Tuning an antibody against a STAS domain protein

An aspartate on a target helix, ringed by hydroxyl groups from the antibody, is the most distinctive residue of this site. The target is a STAS domain-containing protein from Planctomycetaceae, and the binder is an antibody Fv made of VH and VL chains. Nothing here is measured in the laboratory: structures and binding outcomes alike are computational predictions.

Target sequence: MYSCNKQGAISIIEGTDALALDYLEEIGGLFDECLNSGQPKIVFSFKNTPLVDSAGLEWLLDALEKCLISGGNLKLAAPNPLCEDILRITGFLSRFEVYPDTLSAVGSYTR

Starting design: VH: EVQLQQSGAELVRAGSSVKMSCKASGYTSTDSYFNWVKQRPGQGLEWIGYISTSTDKAKYNEKFKGKTTLTVDKSSSTAYMQLRSLTSEDSAVYFCARIESFYIIDPDNYWGQGTTLTVSS VL: DIQMTQTTSSLSASLGDRVTISCRASQDVLNFVNWYQQKPDGTVSLLIYYSSFLQSGVPSRFSGSGSGTDYSLTISNLEQEDIATYFCQQFRRGSLTFGGGTKLEIK

Predicted structure:
């Protein structure tokens, strides 16, 4: 289950399921709603996300590109040790702004 | 430690259908994918599709859409593949596999022994 | 669909040799590539995952490399037990495809 919550102009997508192939339709739907808000300022929070697979990683790249084209950004927050290792091994730590917690990622948009 | 036991060899007539099974054992409740792979004699491996145990949704190689139906029975940890409108081109060994190909770190690598299908005229 | 091409269908080499098996994807697969070994008895096992990582229990004489569309499997110090067919496999979102295989024989 995934949800999108707002803190001011910033949209936070988070859930308890893996960022993985089976859940991308649900996640994509939430993300598309956030894009409709002008300059997207989005945080994907891994706080309760146990795993990310290859399809999830590809979705993140596609989502980042969509945000950048619209003049916004997609930032990542709170990966658990396994998700952080996956992001590191695949080189994703250098492709995204990644924060240790959701609040830090949200705060980064106001600096 | 996961073991995949496939149903026995099949000899069937062209034009008919066949349903083969793959039973998983030696695991506790984890979400997984059952992949199916075709191998004709002397040929390479050809991915047919997979079915997710968590969502019961299947994804097919486009070549096999219309030819195959994948199902799963979670209570028995058994996946099924049905092939329809059989021709001699369908004569092959069919593997089921739990390959966590989508996982980047420590993927599972479990293959069944294969089910040989022979289609006669 | 992403196609994986192994242009060399068979390869003969001597014990102790270093061999390299190539695989080309029809488009970028982001290092989402595994390598499998199929022994003559038909058993299939994973050797290399995510282009270059060695699966647990696989001898260190196996290695993988590549990026973008070009990937390879290298076997150093070839041994008798390495007689097998080797398949690359991409696992990029929504598509799983195998290369045609490269059969390795030892002279």
């Amino acid at each position: 289950m995934y949800s999108c919550n707002k803190q001011g102009a910033i949209s936070i997508i988070e859930g308890t399921d893996a960022l993985a192939l089976d859940y991308l339709e649900e996640i994509g739907g939430l993300f598309d709603e956030c894009l409709n808000s002008g300059q997207p300022k989005i945080v994907f929070s891994f706080k309760n996300t146990p795993l990310v697979d290859s399809a999830g990683l590809e979705w993140l790249l596609d989502a980042l590109e969509k945000c950048l084209i619209s003049g916004g950004n997609l930032k990542l927050a709170a990966p658990n040790p396994l998700c952080e290792d996956i992001l590191r091994i695949t080189g994703f730590l250098s492709r995204f702004e990644v924060y240790p917690d959701t609040l830090s990622a949200v705060g980064s948009y106001t600096r | 430690e996961v073991q995949l036991q496939q149903s026995g060899a099949e000899l069937v007539r062209a034009g008919s259908s066949v349903k083969m099974s793959c039973k998983a054992s030696g695991y506790t409740s984890t979400d997984s994918y059952f992949n199916w792979v075709k191998q004709r004699p002397g040929q390479g491996l050809e991915w047919i599709g997979y079915i997710s145990t968590s969502t019961d949704k299947a994804k097919y190689n486009e070549k096999f859409k219309g030819k195959t139906t994948l199902t799963v029975d979670k209570s028995s940890s058994t996946a099924y593949m049905q092939l329809r409108s059989l021709t001699s081109e369908d004569s092959a060994v069919y593997f089921c596999a739990r390959i966590e190909s989508f996982y980047i770190i420590d993927p599972d690598n479990y293959w069944g022994q294969g089910t040989t299908l022979t289609v006669s005229s | 669909d992403i196609q994986m091409t192994q242009t060399t269908s068979s390869l003969s080499a001597s014990l102790g040799d270093r061999v390299t098996i190539s695989c080309r994807a029809s488009q970028d697969v982001l290092n989402f590539v595994n390598w499998y070994q199929q022994k003559p008895d038909g058993t299939v096992s994973l050797l290399i995952y995510y282009s270059s990582f060695l699966q647990s229990g696989v001898p260190s004489r196996f290695s993988g490399s590549g990026s973008g569309t070009d990937y390879s499997l290298t076997i150093s110090n070839l041994e008798q037990e390495d007689i097998a067919t080797y398949f690359c496999q991409q696992f990029r979102r929504g598509s799983l495809t195998f290369g045609g295989g490269t059969k390795l024989e030892i002279k």

Numbering is sequential along each chain and follows no antibody scheme. Binder residues carry a VH or VL label, and unlabelled residues belong to the target.

The aspartate is Asp22, which together with Leu21 meets CDR-H1 and CDR-H2. CDR-H3 reaches from Leu51, Asp53 and Ser54 to a largely hydrophobic patch of Ile86, Ile89 and Thr90. VL shares that patch and also faces the acidic Glu58 and Asp62. Each variant is built on and compared with the working design, the best so far, which is initially the starting design.

1. Q: Is VL Arg92Lys tolerated without loss of affinity? A: No, predicted affinity falls sharply. In CDR-L3, the arginine lies against Glu58 and forms a salt bridge with it. Lysine does both too, although VL Phe32 loses touch with Glu58 and VH Tyr103 with Asp53. Positive charge alone appears insufficient, and arginine's flat guanidinium group may fit better, but the contacts do not explain so large a drop.

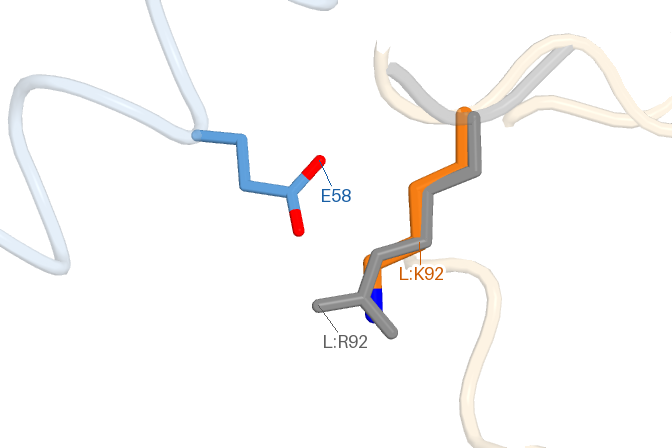
VL Arg92Lys beside target Glu58, with the old side chain in gray, the new one in orange and the target in blue. In every panel, a dashed line is a polar contact in that particular model; the discussion ignores those that don't recur across predictions.

2. Q: Is the VL Tyr50Asp variant worse at binding than the working design? A: Yes, it is predicted to be far worse. This CDR-L2 tyrosine rests on Ile89 and Thr90. The variant cannot be placed reliably, so its contacts are unknown. A short, charged side chain is plausibly a poor replacement for a ring covering a hydrophobic surface.

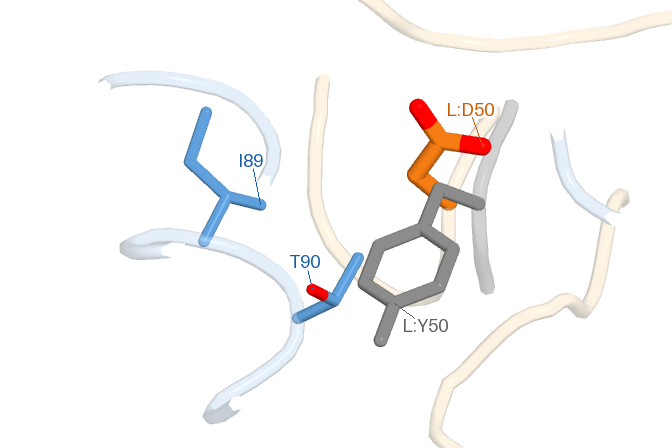
VL Tyr50Asp with target Ile89 and Thr90.

3. Q: Does VH Tyr103Leu with VH Ile105Leu sacrifice binding strength? A: No, computed strength is about the same, and the pair is not adopted. In CDR-H3, VH Leu103 keeps Leu51 but gives up Asp53, while VH Leu105 keeps Ile86 and Ile89 but gives up Asp85. Elsewhere, VH Lys57 gains a salt bridge to Glu25. The hydrophobic partners stay covered, which may explain the tolerance.

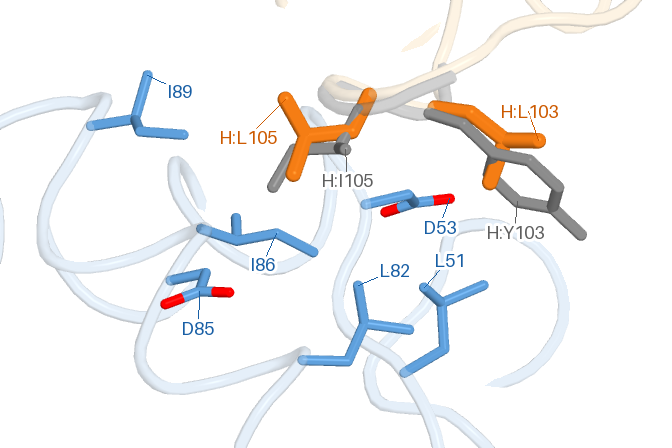
VH Tyr103Leu and VH Ile105Leu among target Leu51, Asp53, Asp85, Ile86 and Ile89.

4. Q: If the VH Phe102Leu variant were made, would it lose grip on the target? A: Yes, its grip is expected to loosen. The CDR-H3 phenylalanine spans Leu21 and Asp53. Leucine retains Asp53 and the backbone hydrogen bond with Ser54, but misses Leu21. VH Tyr103 also leaves Asp53, while VH Thr55 picks up Tyr23. Leucine seems a poorer fit, though it is unclear which lost contact, if either, matters.

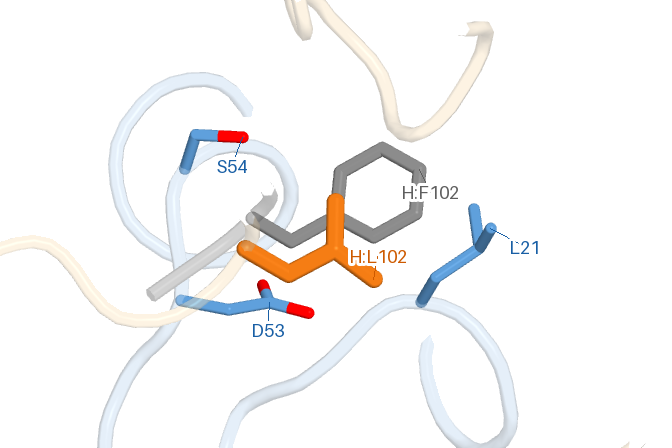
VH Phe102Leu with target Leu21, Asp53 and Ser54.

5. Q: What is the expected binding outcome of VH Ser54Lys with VH Ala58Thr? A: Probably improved binding, and both enter the working design. In CDR-H2, VH position 54 trades a hydrogen bond to Asp22 for a salt bridge to Asp17. VH Thr55 now meets Tyr23, and VH Lys57 settles against Asp22 and hydrogen bonds to its backbone. VH position 58 has no lasting target contact before or after. A long, positive side chain plausibly suits this acidic area, but neither substitution is tested alone.

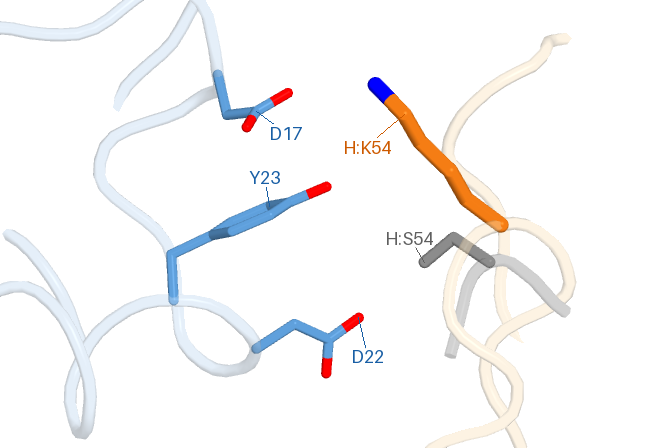
VH Ser54Lys with target Asp17, Asp22 and Tyr23.

6. Q: Following VL Phe32Met and VL Tyr50Leu, how does the binder compare with the working design? A: It is predicted to bind worse. In CDR-L1, methionine keeps the phenylalanine's contacts with Ser54 and Leu57 but exchanges Glu58 for Thr90. VL Leu50 holds Ile89 and lets go of Thr90. New hydrogen bonds form elsewhere, but VH Phe102 loses its backbone-to-backbone bond with Ser54. Flexible side chains may support this surface less well than rings, although their separate effects are unknown.

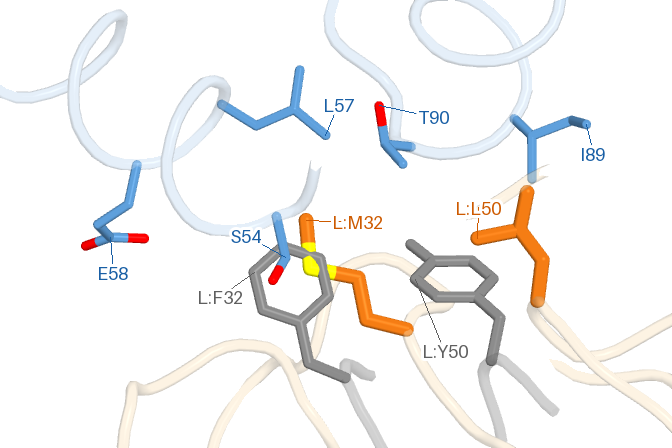
VL Phe32Met and VL Tyr50Leu with target Ser54, Leu57, Glu58, Ile89 and Thr90.

7. Q: Are VL Tyr50Trp and VL Phe91Leu tolerated together without loss of affinity? A: No, the predicted loss is large. Tryptophan touches Thr90 but no longer Ile89. In CDR-L3, VL Phe91 presses against Ser54 and hydrogen bonds to it through the backbone, whereas leucine only grazes it. VH Phe102 also loses Leu21 and its backbone pairing with Ser54. Either substitution could be responsible, and the spread of losses suggests a disturbed fit across both chains.

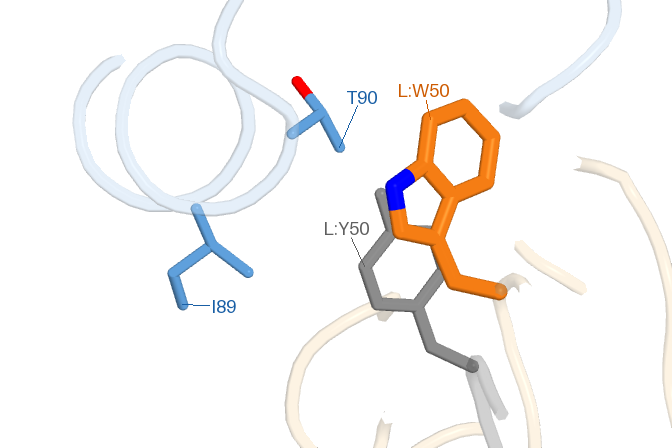
VL Tyr50Trp with target Ile89 and Thr90.

8. Q: Is the VH Ser52Phe variant worse at binding than the working design? A: Yes, modelled binding is weaker. The small CDR-H2 serine hydrogen bonds to Asp22. Phenylalanine lies against Asp22 and Tyr23 but has no hydroxyl to offer. VH Thr55 also loses its hydrogen bond to Asp22, although VH Tyr33 gains one. The likely cost is crowding a carboxylate that small polar neighbours serve well.

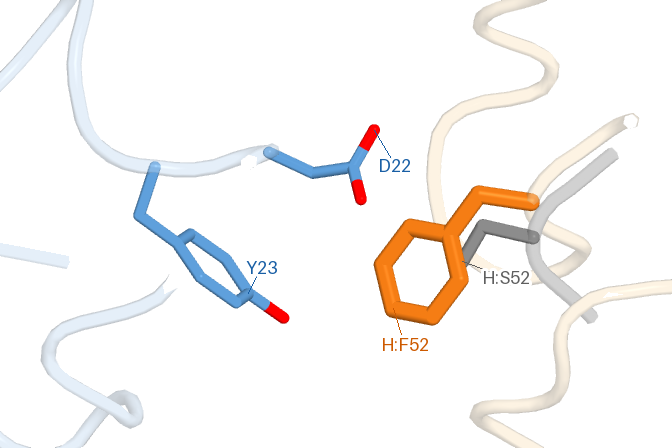
VH Ser52Phe with target Asp22 and Tyr23.

9. Q: Does VL Arg92Gly sacrifice binding strength? A: Yes, predicted strength drops. With no side chain, glycine forfeits the salt bridge and scarcely reaches Glu58. VL Leu30 also slips off Glu58, and VH Ile104 off Ile86. This again points to a preference for arginine, though the contacts do not explain why glycine costs less than lysine, which keeps the bridge.

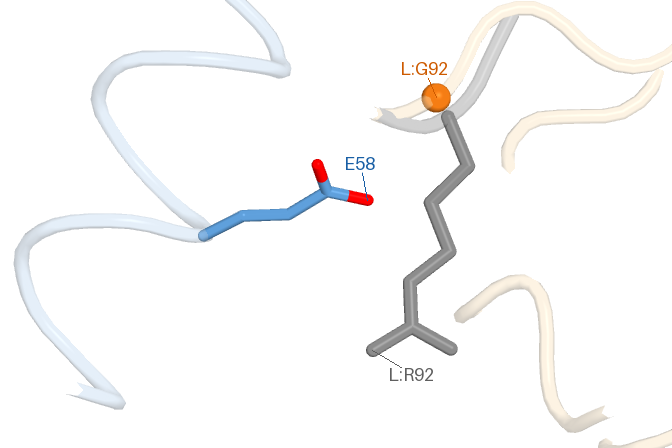
VL Arg92Gly beside target Glu58.

10. Q: If a variant with VL Arg93His and VL Gly94Trp were made, would it lose grip on the target? A: Yes, a looser grip is predicted. VL Arg93 in CDR-L3 forms salt bridges with Glu58 and Asp62, whereas histidine offers only a hydrogen bond to Glu58. Tryptophan makes real contact with Leu21, which glycine merely brushes. That added packing may fail to repay the lost charge pairing, or the bulky ring may carry its own cost.

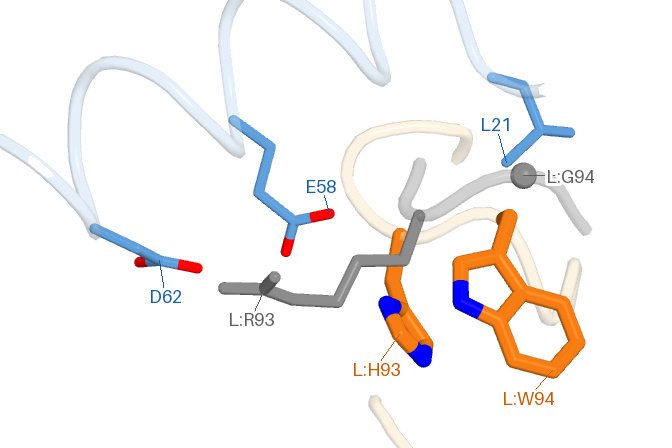
VL Arg93His and VL Gly94Trp with target Leu21, Glu58 and Asp62.

11. Q: What is the expected binding outcome of VH Tyr33Phe with VH Ile104Leu? A: Probably little change, so the working design stands. In CDR-H1, phenylalanine stays against Asp22 and adds Leu21. In CDR-H3, isoleucine touches Ser54, Leu57, Ile86 and Thr90, while leucine shifts to Ile89. The patch may accept more than one hydrophobic arrangement, or a gain at one position may mask a loss at the other.

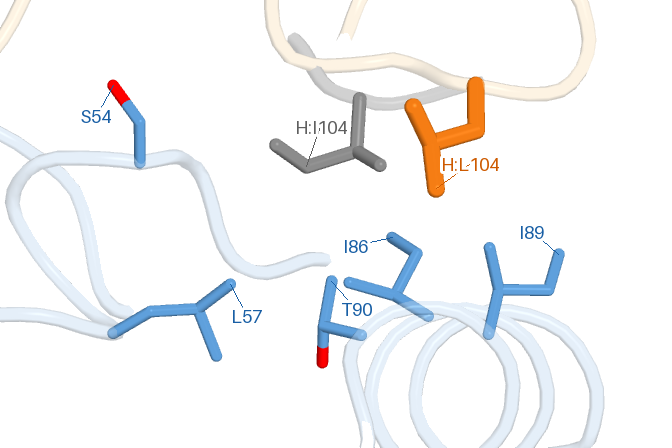
VH Ile104Leu with target Ser54, Leu57, Ile86, Ile89 and Thr90.

12. Q: Following VH Tyr50Asp and VL Phe32Gly, how does the binder compare with the working design? A: Its computed binding is far worse. VH Tyr50 in CDR-H2 covers Leu21, and VL Phe32 lies across Ser54, Leu57 and Glu58. No dependable bound arrangement emerges for the variant. Removing both rings presumably strips packing from separate parts of the site, and aspartate adds negative charge near an acidic surface.

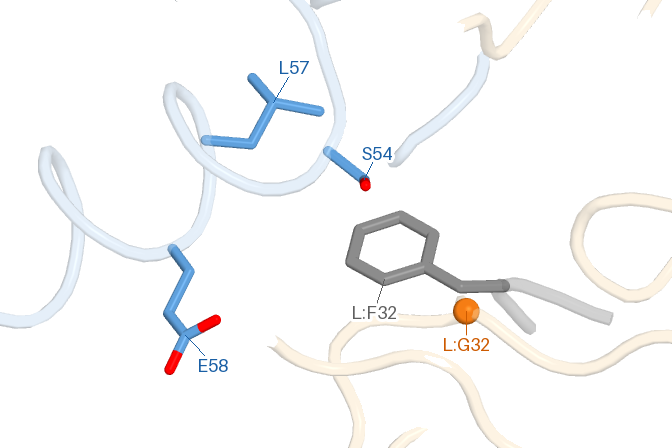
VL Phe32Gly with target Ser54, Leu57 and Glu58.

13. Q: Are VH Phe102Gln and VH Tyr103Phe tolerated together without loss of affinity? A: Yes, predicted affinity is about unchanged, and the pair is not carried forward. Glutamine loses Leu21 but keeps Asp53 and the backbone pairing with Ser54. VH Phe103 retains Leu51 and adds Asp53. Leucine at VH position 102 also misses Leu21 yet fares worse, so glutamine may suit the polar surroundings better, or the neighbouring substitution may compensate.

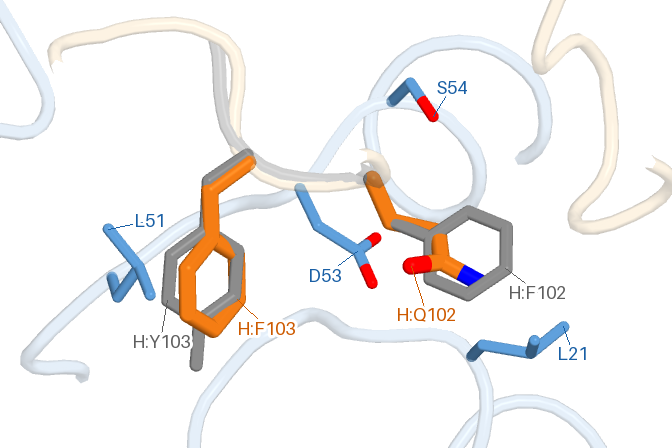
VH Phe102Gln and VH Tyr103Phe with target Leu21, Leu51, Asp53 and Ser54.

14. Q: Is the VH Ser52Arg variant worse at binding than the working design? A: Yes, it is predicted to be much worse. Arginine replaces serine's hydrogen bond to Asp22 with a salt bridge, and both touches and hydrogen bonds to Tyr23. However, VH Thr55 loses its hydrogen bond to Asp22 and its contact with Tyr23. As with phenylalanine, a large side chain seems to displace its neighbour, even when its charge complements the target.

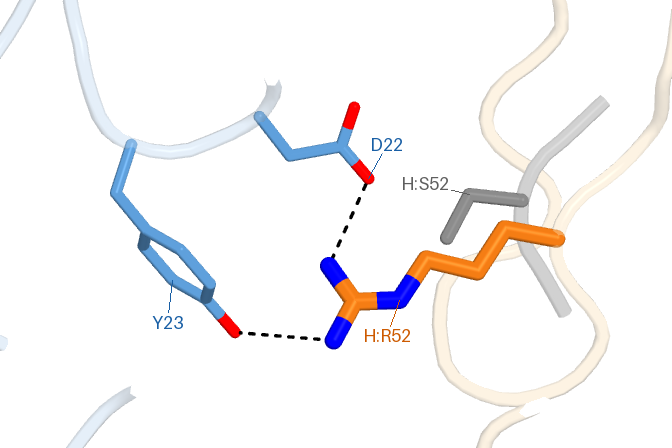
VH Ser52Arg with target Asp22 and Tyr23.

15. Q: Does VH Phe102Ala with VL Arg93Tyr sacrifice binding strength? A: Yes, modelled strength falls steeply. Alanine only skims Leu51, Val52 and Asp53, losing the phenylalanine's Leu21 contact and backbone bonding to Ser54. Tyrosine rests on Glu58 without arginine's salt bridges to Glu58 and Asp62. VL Leu30, VL Phe32 and VL Arg92 also stop packing against Glu58. Weakening CDR-H3 and CDR-L3 together probably accounts for the drop.

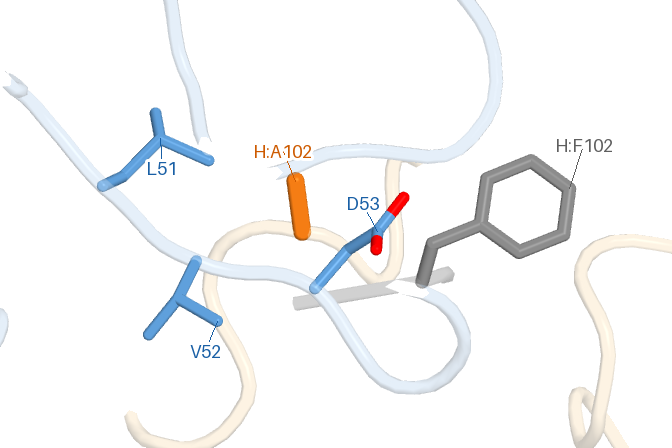
VH Phe102Ala with target Leu51, Val52 and Asp53, the old binder overlaid on the new pose.

16. Q: If the VH Lys57Leu variant were made, would it lose grip on the target? A: No, its grip is predicted to tighten, and the substitution joins the working design. The CDR-H2 lysine touches Asp22 and hydrogen bonds to its backbone. Leucine gives up that bond but lies against both Leu21 and Asp22. VH Tyr33 gains contact with Leu21 and a hydrogen bond to Asp22, and VH Lys54 bonds to Tyr23. Better hydrophobic cover for Leu21 is a plausible reason.

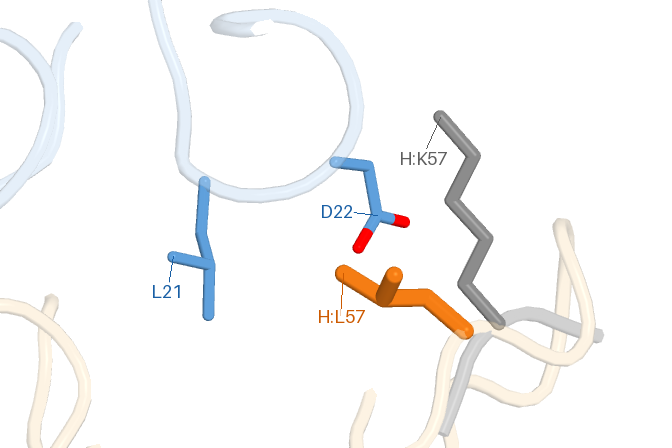
VH Lys57Leu with target Leu21 and Asp22.

17. Q: What is the expected binding outcome of VH Glu100Asn with VH Asp108Val? A: Probably improved binding, and both are kept. Neither CDR-H3 position touches the target consistently, before or after. Elsewhere, VH Lys54 loses its bridge to Asp17, VH Leu57 leaves Asp22 and VH Tyr103 leaves Asp53, so the contacts do not explain the gain. Removing negative charges may ease repulsion from the acidic site, or may change the loop's preferred shape.

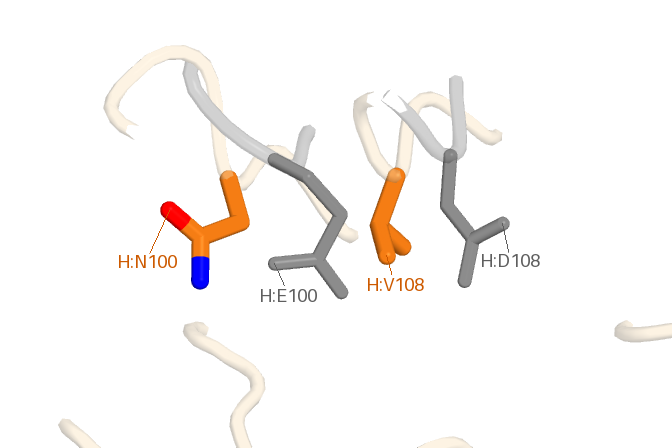
VH Glu100Asn and VH Asp108Val, with no target residue near enough to draw.

18. Q: Following VH Ile105Val and VL Arg92Met, how does the binder compare with the working design? A: It is predicted to bind worse. The shorter valine loses Ile86 and Ile89 and only brushes Leu82. Methionine still lies against Glu58 but cannot form a salt bridge, and VL Leu30 loses Glu58 as well. Either the reduced reach or the missing charge pair could matter, despite new contacts from VL Phe32 and VL Phe91.

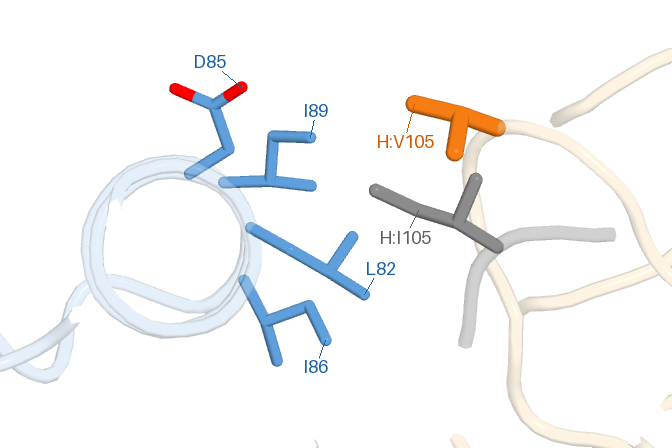
VH Ile105Val with target Leu82, Asp85, Ile86 and Ile89.

The best design overall is variant 17, which is predicted to bind far better than the starting design and has a confidently modelled interface. It carries VH Ser54Lys, VH Lys57Leu, VH Ala58Thr, VH Glu100Asn and VH Asp108Val, with VL unchanged.

Final design: VH: EVQLQQSGAELVRAGSSVKMSCKASGYTSTDSYFNWVKQRPGQGLEWIGYISTKTDLTKYNEKFKGKTTLTVDKSSSTAYMQLRSLTSEDSAVYFCARINSFYIIDPVNYWGQGTTLTVSS VL: DIQMTQTTSSLSASLGDRVTISCRASQDVLNFVNWYQQKPDGTVSLLIYYSSFLQSGVPSRFSGSGSGTDYSLTISNLEQEDIATYFCQQFRRGSLTFGGGTKLEIK

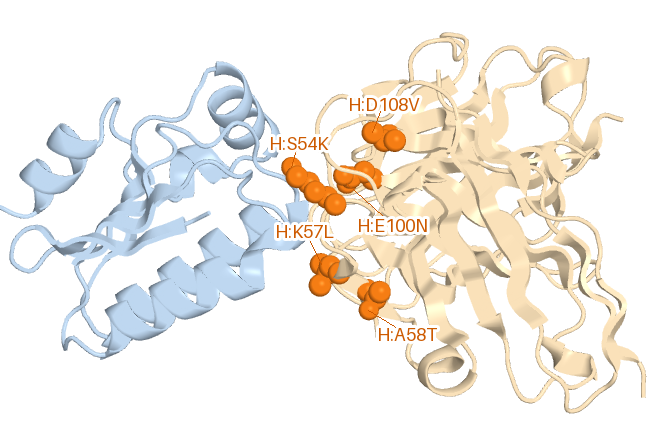
The whole final complex, with the target in pale blue, the binder in pale orange and side chains that differ from the start as orange spheres.

So what does this target want? Around Asp22, the predictions favor small hydroxyl side chains, as in VH Ser52 and VH Thr55, with hydrophobic cover for Leu21 from VH Tyr33, VH Tyr50 and VH Leu57. At Glu58 and Asp62, they favor VL Arg92 and VL Arg93, although the latter is only replaced alongside other substitutions.

From Leu51 to the Ile86, Ile89 and Thr90 patch, they favor sizeable hydrophobic residues at VH positions 103 to 105, with some freedom of shape, and a backbone hydrogen bond from VH position 102 to Ser54. They also favor keeping the rings of VL Phe32, VL Tyr50 and VL Phe91, on evidence that comes mostly from paired substitutions. VH Lys54 with VH Thr58 is favored as a pair, as are neutral residues at VH positions 100 and 108.

The predictions argue against bulk at VH position 52, aspartate in place of a packing tyrosine, and replacing VL Arg92, even with lysine. On this acidic site, positive charge appears to help only where the side chain also fits.